Client: What is the target, and what is its site like?

Consultant: It is a Bacillus protein containing a CDI immunity protein domain, and the sequence may cover just one domain. The site spans helices, strands and loops, mixing acidic side chains, aromatic rings and glycines.

Client: Here is the target sequence: MIELINVNDLITPEHLPIKNLLDSSLMCNSFKWVLENVSDGNGCGLDYSGGFTFWSDLDDYDKAFYEEEFTGVEVDYRDSQVVIDYETIYKYFQIAVSNYLKTSPNEKEGVYQLLSKMKEAFGL

And the starting antibody Fv: VH: EVQLVESGAEVKKPGSSVKVSCKASGYTFSDSYIHWVRQAPGQGLEWMGGIDVDSGKTYYAQKFQGRVTITADESTSTAYMELSSLRSEDTAVYYCARSTDPSRYYMDVWGQGTTVTVSS VL: QSALTQPASVSGSLGQSVTISCTGTSSDIWSYRRISWYQQHPGKAPNLMIYEDKRASGVSNRFSGSKSGNTASLTISGLQAEDEADYYCSSKMGTKQLVFGGGTKLTVL

In silico complex, binder last:
């Protein structure tokens, strides 16, 4: 019903994984948990849907599957994945929080504090 | 030589919290990643989360986020797992296990387990 | 339900070989990376037996692991009575998560 990200909010169609992942997090009552992890610079996964991965989340064996260190956040949804830069990820989370608060307005102060933390963690 | 020794059995009421400790010895604690895995009676193993001791970064299974907190104290070489808002379904044996570089996915040393019983 | 499917039970006679399968239900590559196998005797903690295709320290060469496609296999040759235990596979799942298979009870006849 409520979408955290509308398709029309995507800067490019290749970012579809973040819409699908964030919308899934709402349906699983996990959006705030996702926001908390990402705002700490920690990756997290949604059961069998996908997840968020920072370069600092990878061990040496994982890094061997990449040609080079990526800048930003890797977003996985099912068979699709994309690396999105920090500024663009932050903008998507601002949109998601705005839509989240439409049905959870009493959480406004808490989620805005998490957004501020995310901005600092991303060096923005 | 490498050992993980867990705290003793716990009997808890629904709605309370439990904190299980896991003391490491025989290796450099900060080089490790500590996992928490539980097993309900007659059931399989269930990964709950873990902590990279060096960086302090924590990772949680989605099912337990909001109820589980994992910490580590390097000065005592001890990891902790706290599970809050206990339910009867949380009755299980709780294991700690370590992984070391280069991979955090192979749990090569396990504690003996801590039985937590949740009953009214 | 686990993303890794194991048979609930397998059996074999003393001295024979058995194979326990662990099949991923996802096509993504991390569901089939970092496979490990654990043996658990009743009332005991699990023990790491195999990680990828390598044996953990002190594990008999009767135990071997392999992977083909989305299925990992644990093979135990020269079956002995003490091999009777529960066996779990584990795999990396997504970002920094692990998953265990449902477990397989091995009965030695």
């Amino acid at each position: 019903m409520i979408e955290l990200i509308n398709v029309n909010d995507l800067i490019t169609p290749e970012h579809l994984p973040i819409k699908n992942l964030l919308d899934s997090s709402l349906m699983c009552n996990s959006f705030k948990w996702v926001l908390e992890n990402v705002s700490d610079g920690n990756g997290c996964g949604l059961d069998y849907s996908g997840g968020f991965t920072f370069w600092s989340d990878l061990d040496d064996y994982d890094k061997a599957f990449y040609e080079e260190e990526f800048t930003g956040v890797e977003v996985d949804y099912r068979d699709s994945q994309v690396v999105i830069d920090y500024e663009t990820i932050y903008k998507y989370f601002q949109i998601a929080v705005s839509n989240y608060l439409k049905t959870s307005p009493n959480e406004k102060e808490g989620v805005y504090q998490l957004l501020s933390k995310m901005k600092e963690a991303f060096g923005l | 030589e490498v050992q993980l020794v867990e705290s003793g059995a716990e009997v808890k009421k629904p709605g309370s919290s439990v904190k299980v400790s896991c003391k490491a010895s025989g290796y450099t604690f900060s080089d490790s990643y500590i996992h928490w895995v539980r097993q309900a009676p007659g059931q399989g193993l269930e990964w709950m989360g873990g902590i990279d001791v060096d960086s302090g970064k924590t990772y949680y299974a989605q099912k337990f986020q909001g109820r589980v907190t994992i910490t580590a104290d390097e000065s005592t070489s001890t990891a902790y797992m706290e599970l809050s808002s206990l339910r009867s379904e949380d009755t299980a044996v709780y294991y700690c296990a370590r992984s070391t570089d280069p991979s955090r996915y192979y749990m090569d040393v396990w504690g003996q387990g801590t039985t937590v019983t949740v009953s009214s | 339900q686990s993303a890794l499917t194991q048979p609930a039970s397998v059996s074999g006679s003393l001295g024979q070989s058995v194979t326990i399968s662990c099949t991923g239900t996802s096509s993504d590559i991390w569901s089939y990376r970092r496979i490990s196998w654990y043996q658990q005797h009743p009332g005991k903690a699990p023990n790491l037996m195999i990680y990828e295709d390598k044996r953990a320290s002190g594990v008999s060469n009767r135990f071997s692991g392999s992977k083909s496609g989305n299925t990992a296999s644990l093979t135990i040759s020269g079956l002995q009575a003490e091999d009777e235990a529960d066996y779990y596979c584990s795999s990396k799942m997504g970002t920094k998560q692990l998953v265990f298979g449902g477990g397989t009870k091995l009965t030695v006849l």

How do they fit together?

Consultant: All structures and binding outcomes here are computed, not measured. Binder residues carry HC or LC for heavy or light chain, unprefixed residues are the target's, and numbering runs sequentially along each chain. CDR-L3 lies against G43, C44, G45, F52 and T53. Basic LC residues face D59 and D62, CDR-H3 rests on Y61, and HC framework glutamines reach W33.

Client: Up, down or flat: predicted binding after LC S27I/LC W30K?

Consultant: Flat, so the start remains the incumbent, our best design so far. In CDR-L1, LC K30 forms salt bridges with E74 and D76, where tryptophan only grazes the target. LC I27 trades a hydrogen bond to D79 for packing against R78, and HC K57 loses its salt bridge to D57. Gains and losses may cancel.

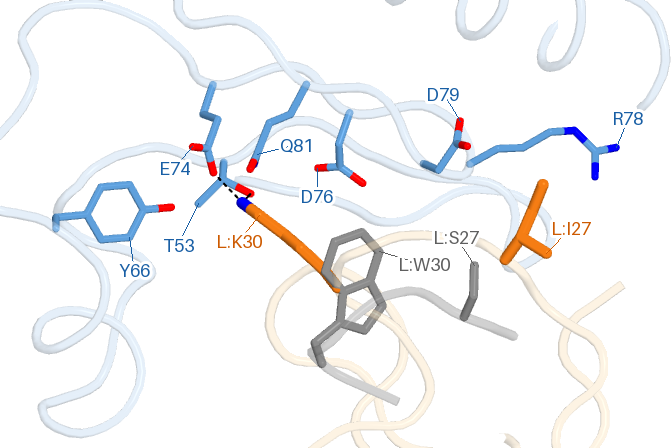
LC S27I/LC W30K near E74, D76, R78 and D79, with old side chains gray, new ones orange and target residues blue. In every panel, a dashed line is a polar contact in that particular model; the text follows the consensus of the predictions, so the two can differ.

Client: Is the LC T95G variant expected to be a stronger binder?

Consultant: Yes, stronger, and it becomes the incumbent. The CDR-L3 threonine touches G43 and C44 and hydrogen bonds to T53 and the F52 backbone, whereas glycine merely skims this surface. The contacts don't explain the gain, though removing a branched side chain may let the loop settle with less strain.

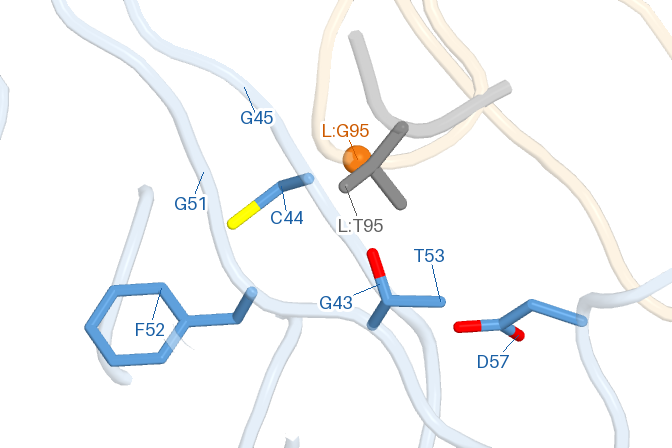
LC T95G beside G43, C44, G45, F52 and T53.

Client: Pick the word for the HC K57R/HC R104G variant's predicted binding: stronger or weaker?

Consultant: Weaker. In CDR-H2, HC K57 hydrogen bonds to S56 and the G41 backbone, touches N42 and pairs with D57. Arginine keeps the charge but holds only N42. In CDR-H3, glycine gives up the hydrogen bonds from HC R104 to D57 and D59, and the pose shifts. Either replacement could be responsible.

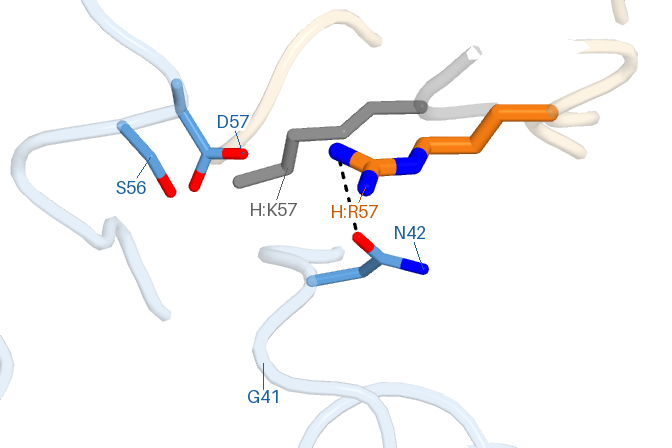
HC K57R with G41, N42, S56 and D57.

Client: Any predicted binding benefit from HC Y106A/LC R34F/LC K96N?

Consultant: No benefit, no harm, and the incumbent stays. HC A106 loses the tyrosine's contact with Y61. LC F34 still leans on Y61 but lacks the salt bridges to D59 and D62, while LC N96 keeps D57 and drops D62. The contacts leave it unclear why these losses cost so little.

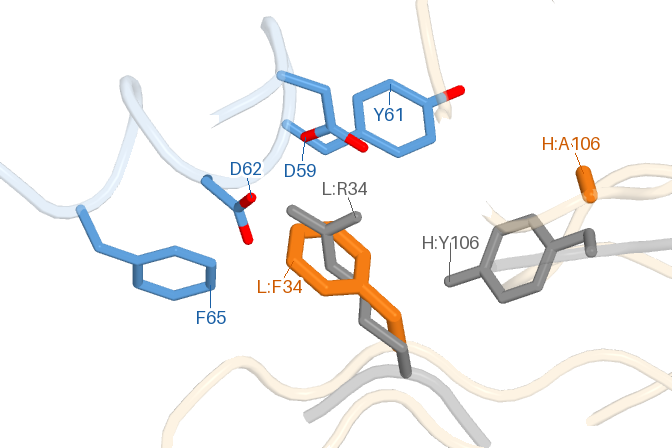
LC R34F/HC Y106A around D59, Y61, D62 and F65.

Client: Is the HC S103D variant predicted to bind the target more strongly?

Consultant: No, it appears comparable and is not kept. The CDR-H3 serine rests against Y61, while aspartate sits near the similarly charged D59. HC P102 also leaves Y61. This loop position seems to tolerate some charge mismatch.

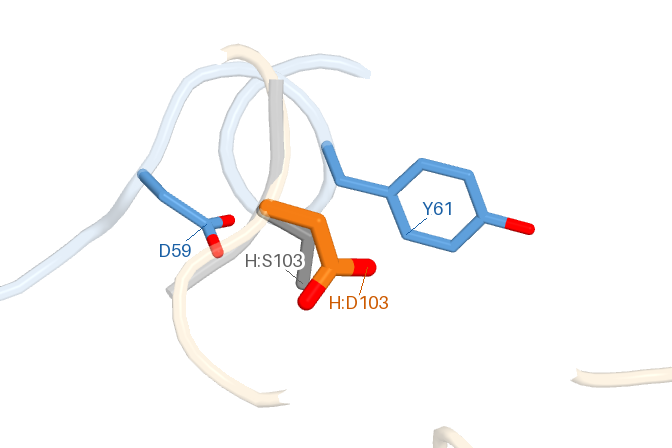
HC S103D next to D59 and Y61.

Client: Is modelled binding for LC W30Y/LC Q97V better, worse or the same as the incumbent's?

Consultant: Worse. In the incumbent, LC W30 nestles against Y66, D76 and Q81, hydrogen bonding to the last two. Tyrosine bonds to Y66 and E74 instead and loses Q81. LC V97 touches G45 as glutamine does, but LC K92 loses its salt bridge to D62. The larger ring may fit better, though its effect isn't isolated.

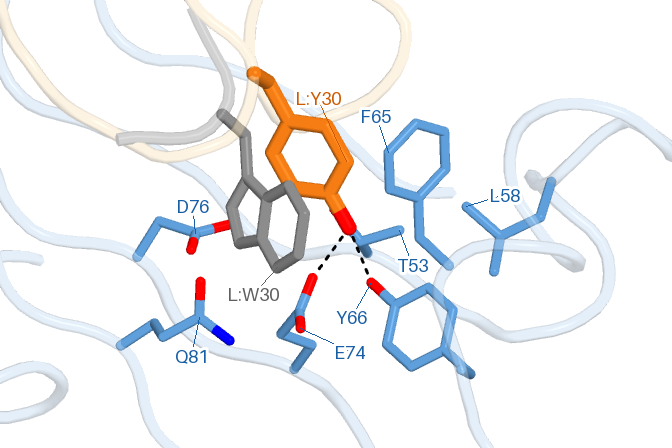
LC W30Y among Y66, E74, D76 and Q81.

Client: Up, down or flat: computed binding after HC K57S/HC S103L?

Consultant: Down sharply. HC S57 only brushes N42, apparently too short for lysine's bonds to G41, S56 and D57. HC L103 loses serine's contact with Y61. Both variants replacing HC K57 fare poorly, which suggests that lysine's reach and shape matter, but each carries a second replacement.

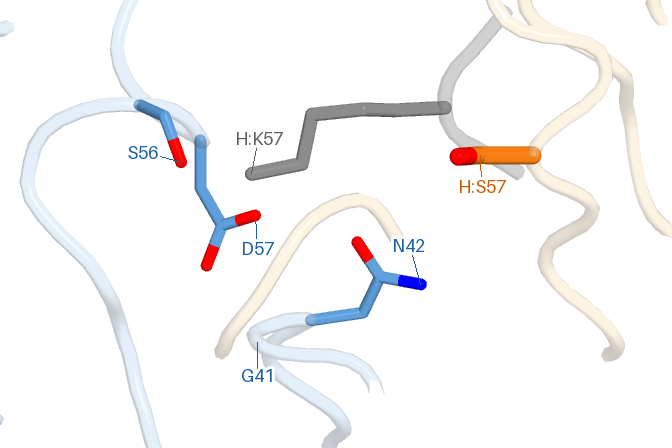
HC K57S facing G41, N42, S56 and D57.

Client: Is the LC S27R/LC R33M variant a stronger binder in the predictions?

Consultant: No, it's a weaker one. LC R27 gains packing and a backbone hydrogen bond with D79, but no salt bridge. LC M33 loses arginine's contact with F65, and LC W30 stops packing against D76. Those CDR-L1 losses may outweigh the gain.

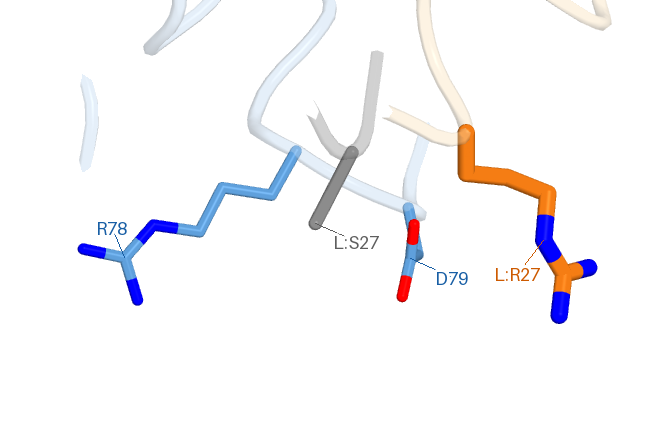
LC S27R alongside R78 and D79.

Client: Stronger or weaker: which describes expected binding for LC D28N/LC G94P?

Consultant: Stronger, and both replacements join the incumbent. Where glycine makes only glancing contact, LC P94 sits against G51 and forms a backbone-to-backbone hydrogen bond with G45. Proline may hold CDR-L3 in a shape suited to these glycine-rich strands. LC N28 makes no lasting contact, but removes a negative charge near D76 and D79, so either could contribute.

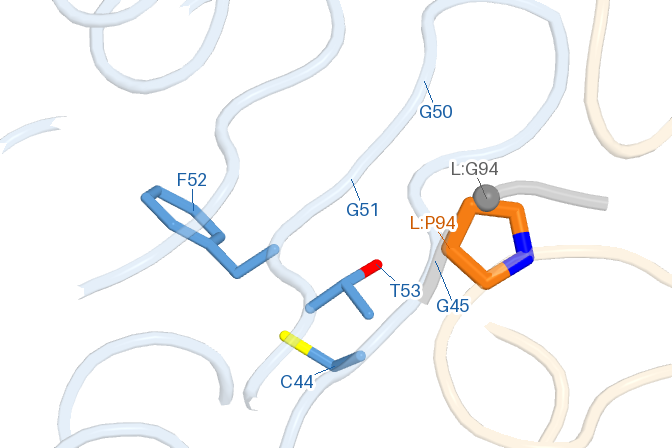
LC G94P by G45, G50 and G51.

Client: Any computed binding benefit from HC Y105L/LC Q97R?

Consultant: None. It's a large predicted liability. HC Y105 only grazes D59, and leucine has no stable contact. LC R97 stays against G45 and adds hydrogen bonds to the L46 and G50 backbones. These contacts don't account for the drop; perhaps the tyrosine supports CDR-H3's shape.

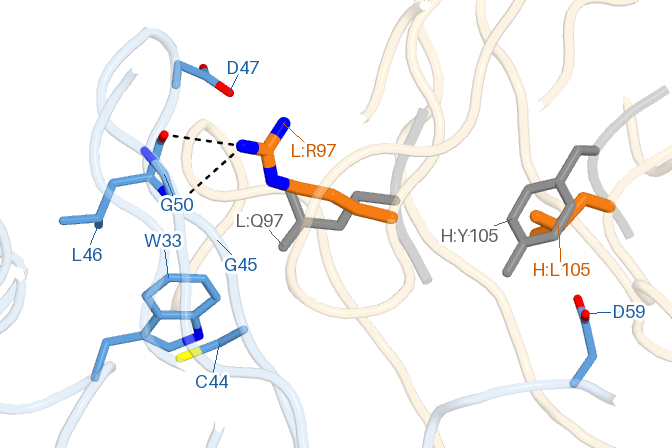
LC Q97R/HC Y105L with G45, L46, G50 and D59.

Client: Is the LC M93I/LC P94V variant predicted to bind more strongly?

Consultant: No, it appears to bind more weakly. LC I93 meets D47, whereas methionine just skims L46. LC V94 touches G50, G51 and D76 but lacks proline's backbone bond to G45. Backbone geometry may matter more here than added packing, though two residues change together.

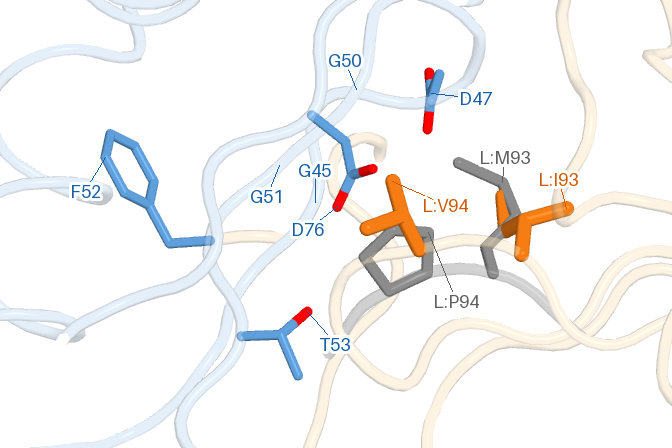
LC M93I/LC P94V near G45, D47, G50, G51 and D76.

Client: For predicted binding, is HC S103H/LC Y32G/LC K92R better, worse or the same as the incumbent?

Consultant: Better, and all three carry forward. LC R92 keeps lysine's salt bridge to D62, packs against that residue and adds a hydrogen bond to the D57 backbone. Arginine's broad tip can serve several acceptors at once. The other two positions have no persistent target contact before or after, but indirect effects remain possible, so the credit belongs to the set.

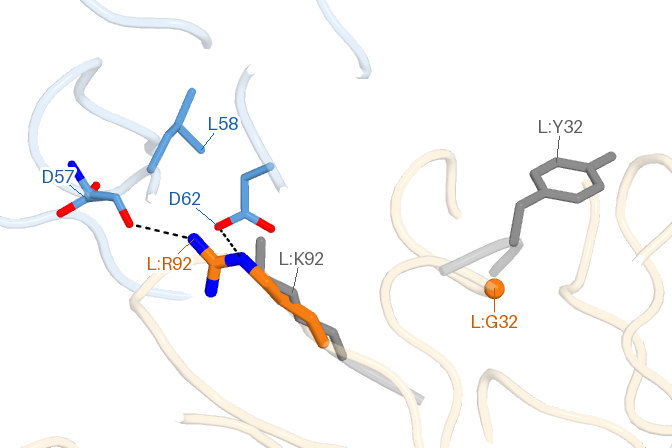
LC K92R/LC Y32G with D57, L58 and D62.

Client: Up, down or flat: modelled binding after HC Y105Q/LC I29F/LC R33N?

Consultant: Far down. CDR-L1 loses the contacts of LC I29 with Q81 and LC R33 with F65, and neither new residue finds a steady partner. HC Q105, like tyrosine, hardly reaches D59 and D62. Lost packing is a plausible cause, but this is also another steep fall with HC Y105 replaced.

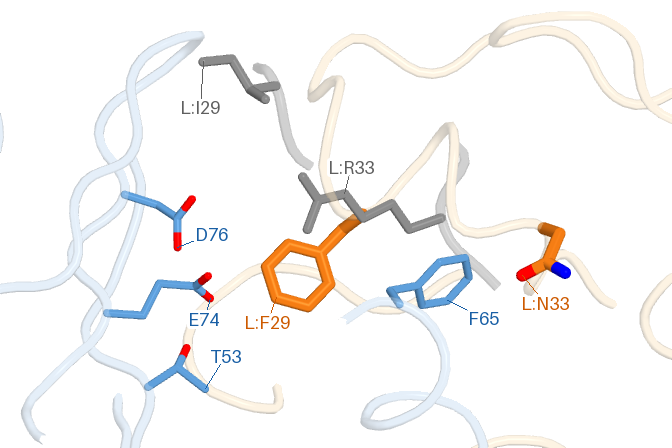
LC I29F/LC R33N near T53, F65, E74 and D76, with the old binder laid onto the new pose.

Client: Is the LC R34H variant expected to be a stronger binder?

Consultant: No, weaker. Histidine still touches Y61, but hydrogen bonds replace arginine's salt bridges to D59 and D62. Elsewhere, LC P94 leaves G51. Lost charge may contribute, yet the earlier variant containing LC R34F loses those bridges and holds level, so any need for charge seems to depend on the surrounding residues.

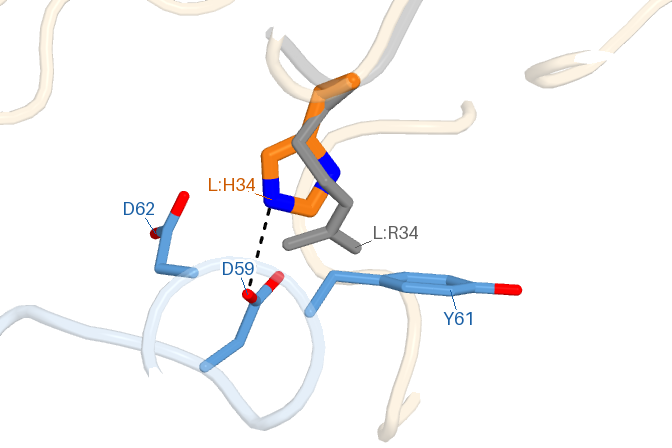
LC R34H beside D59, Y61 and D62.

Client: Which design is best overall?

Consultant: The one carrying HC S103H/LC D28N/LC Y32G/LC K92R/LC G94P/LC T95G. It is predicted to bind far better than the start, with a confidently modelled interface.

Its sequence is: VH: EVQLVESGAEVKKPGSSVKVSCKASGYTFSDSYIHWVRQAPGQGLEWMGGIDVDSGKTYYAQKFQGRVTITADESTSTAYMELSSLRSEDTAVYYCARSTDPHRYYMDVWGQGTTVTVSS VL: QSALTQPASVSGSLGQSVTISCTGTSSNIWSGRRISWYQQHPGKAPNLMIYEDKRASGVSNRFSGSKSGNTASLTISGLQAEDEADYYCSSRMPGKQLVFGGGTKLTVL

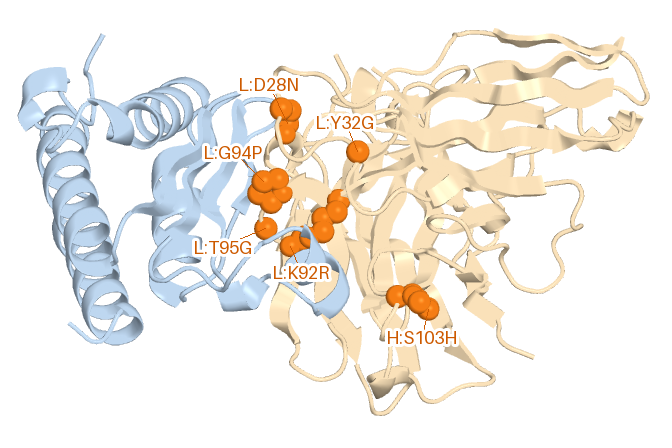
The final complex, with the target pale blue, the binder pale orange and side chains that differ from the start as orange spheres.

Client: What does this target want from a binder?

Consultant: The predictions favor a compact CDR-L3 against the glycine-rich strands, with LC P94, LC G95 and LC Q97. They favor basic side chains facing D57, D59 and D62, namely LC R34, LC R92 and LC K96. CDR-L1 supplies packing through aliphatic LC I29 on Q81, aromatic LC W30 on T53 and long LC R33 on F65. HC P102 rests on Y61, while polar HC Q62 and HC Q65 hold S30 and W33.

They argue against histidine in place of LC R34 and, from combined replacements only, against disturbing HC K57, HC Y105, LC R33, LC P94 or LC Q97. Avoid chasing extra contacts alone: on this surface, a smaller side chain can improve predicted binding, while a variant with added hydrogen bonds can fall far behind.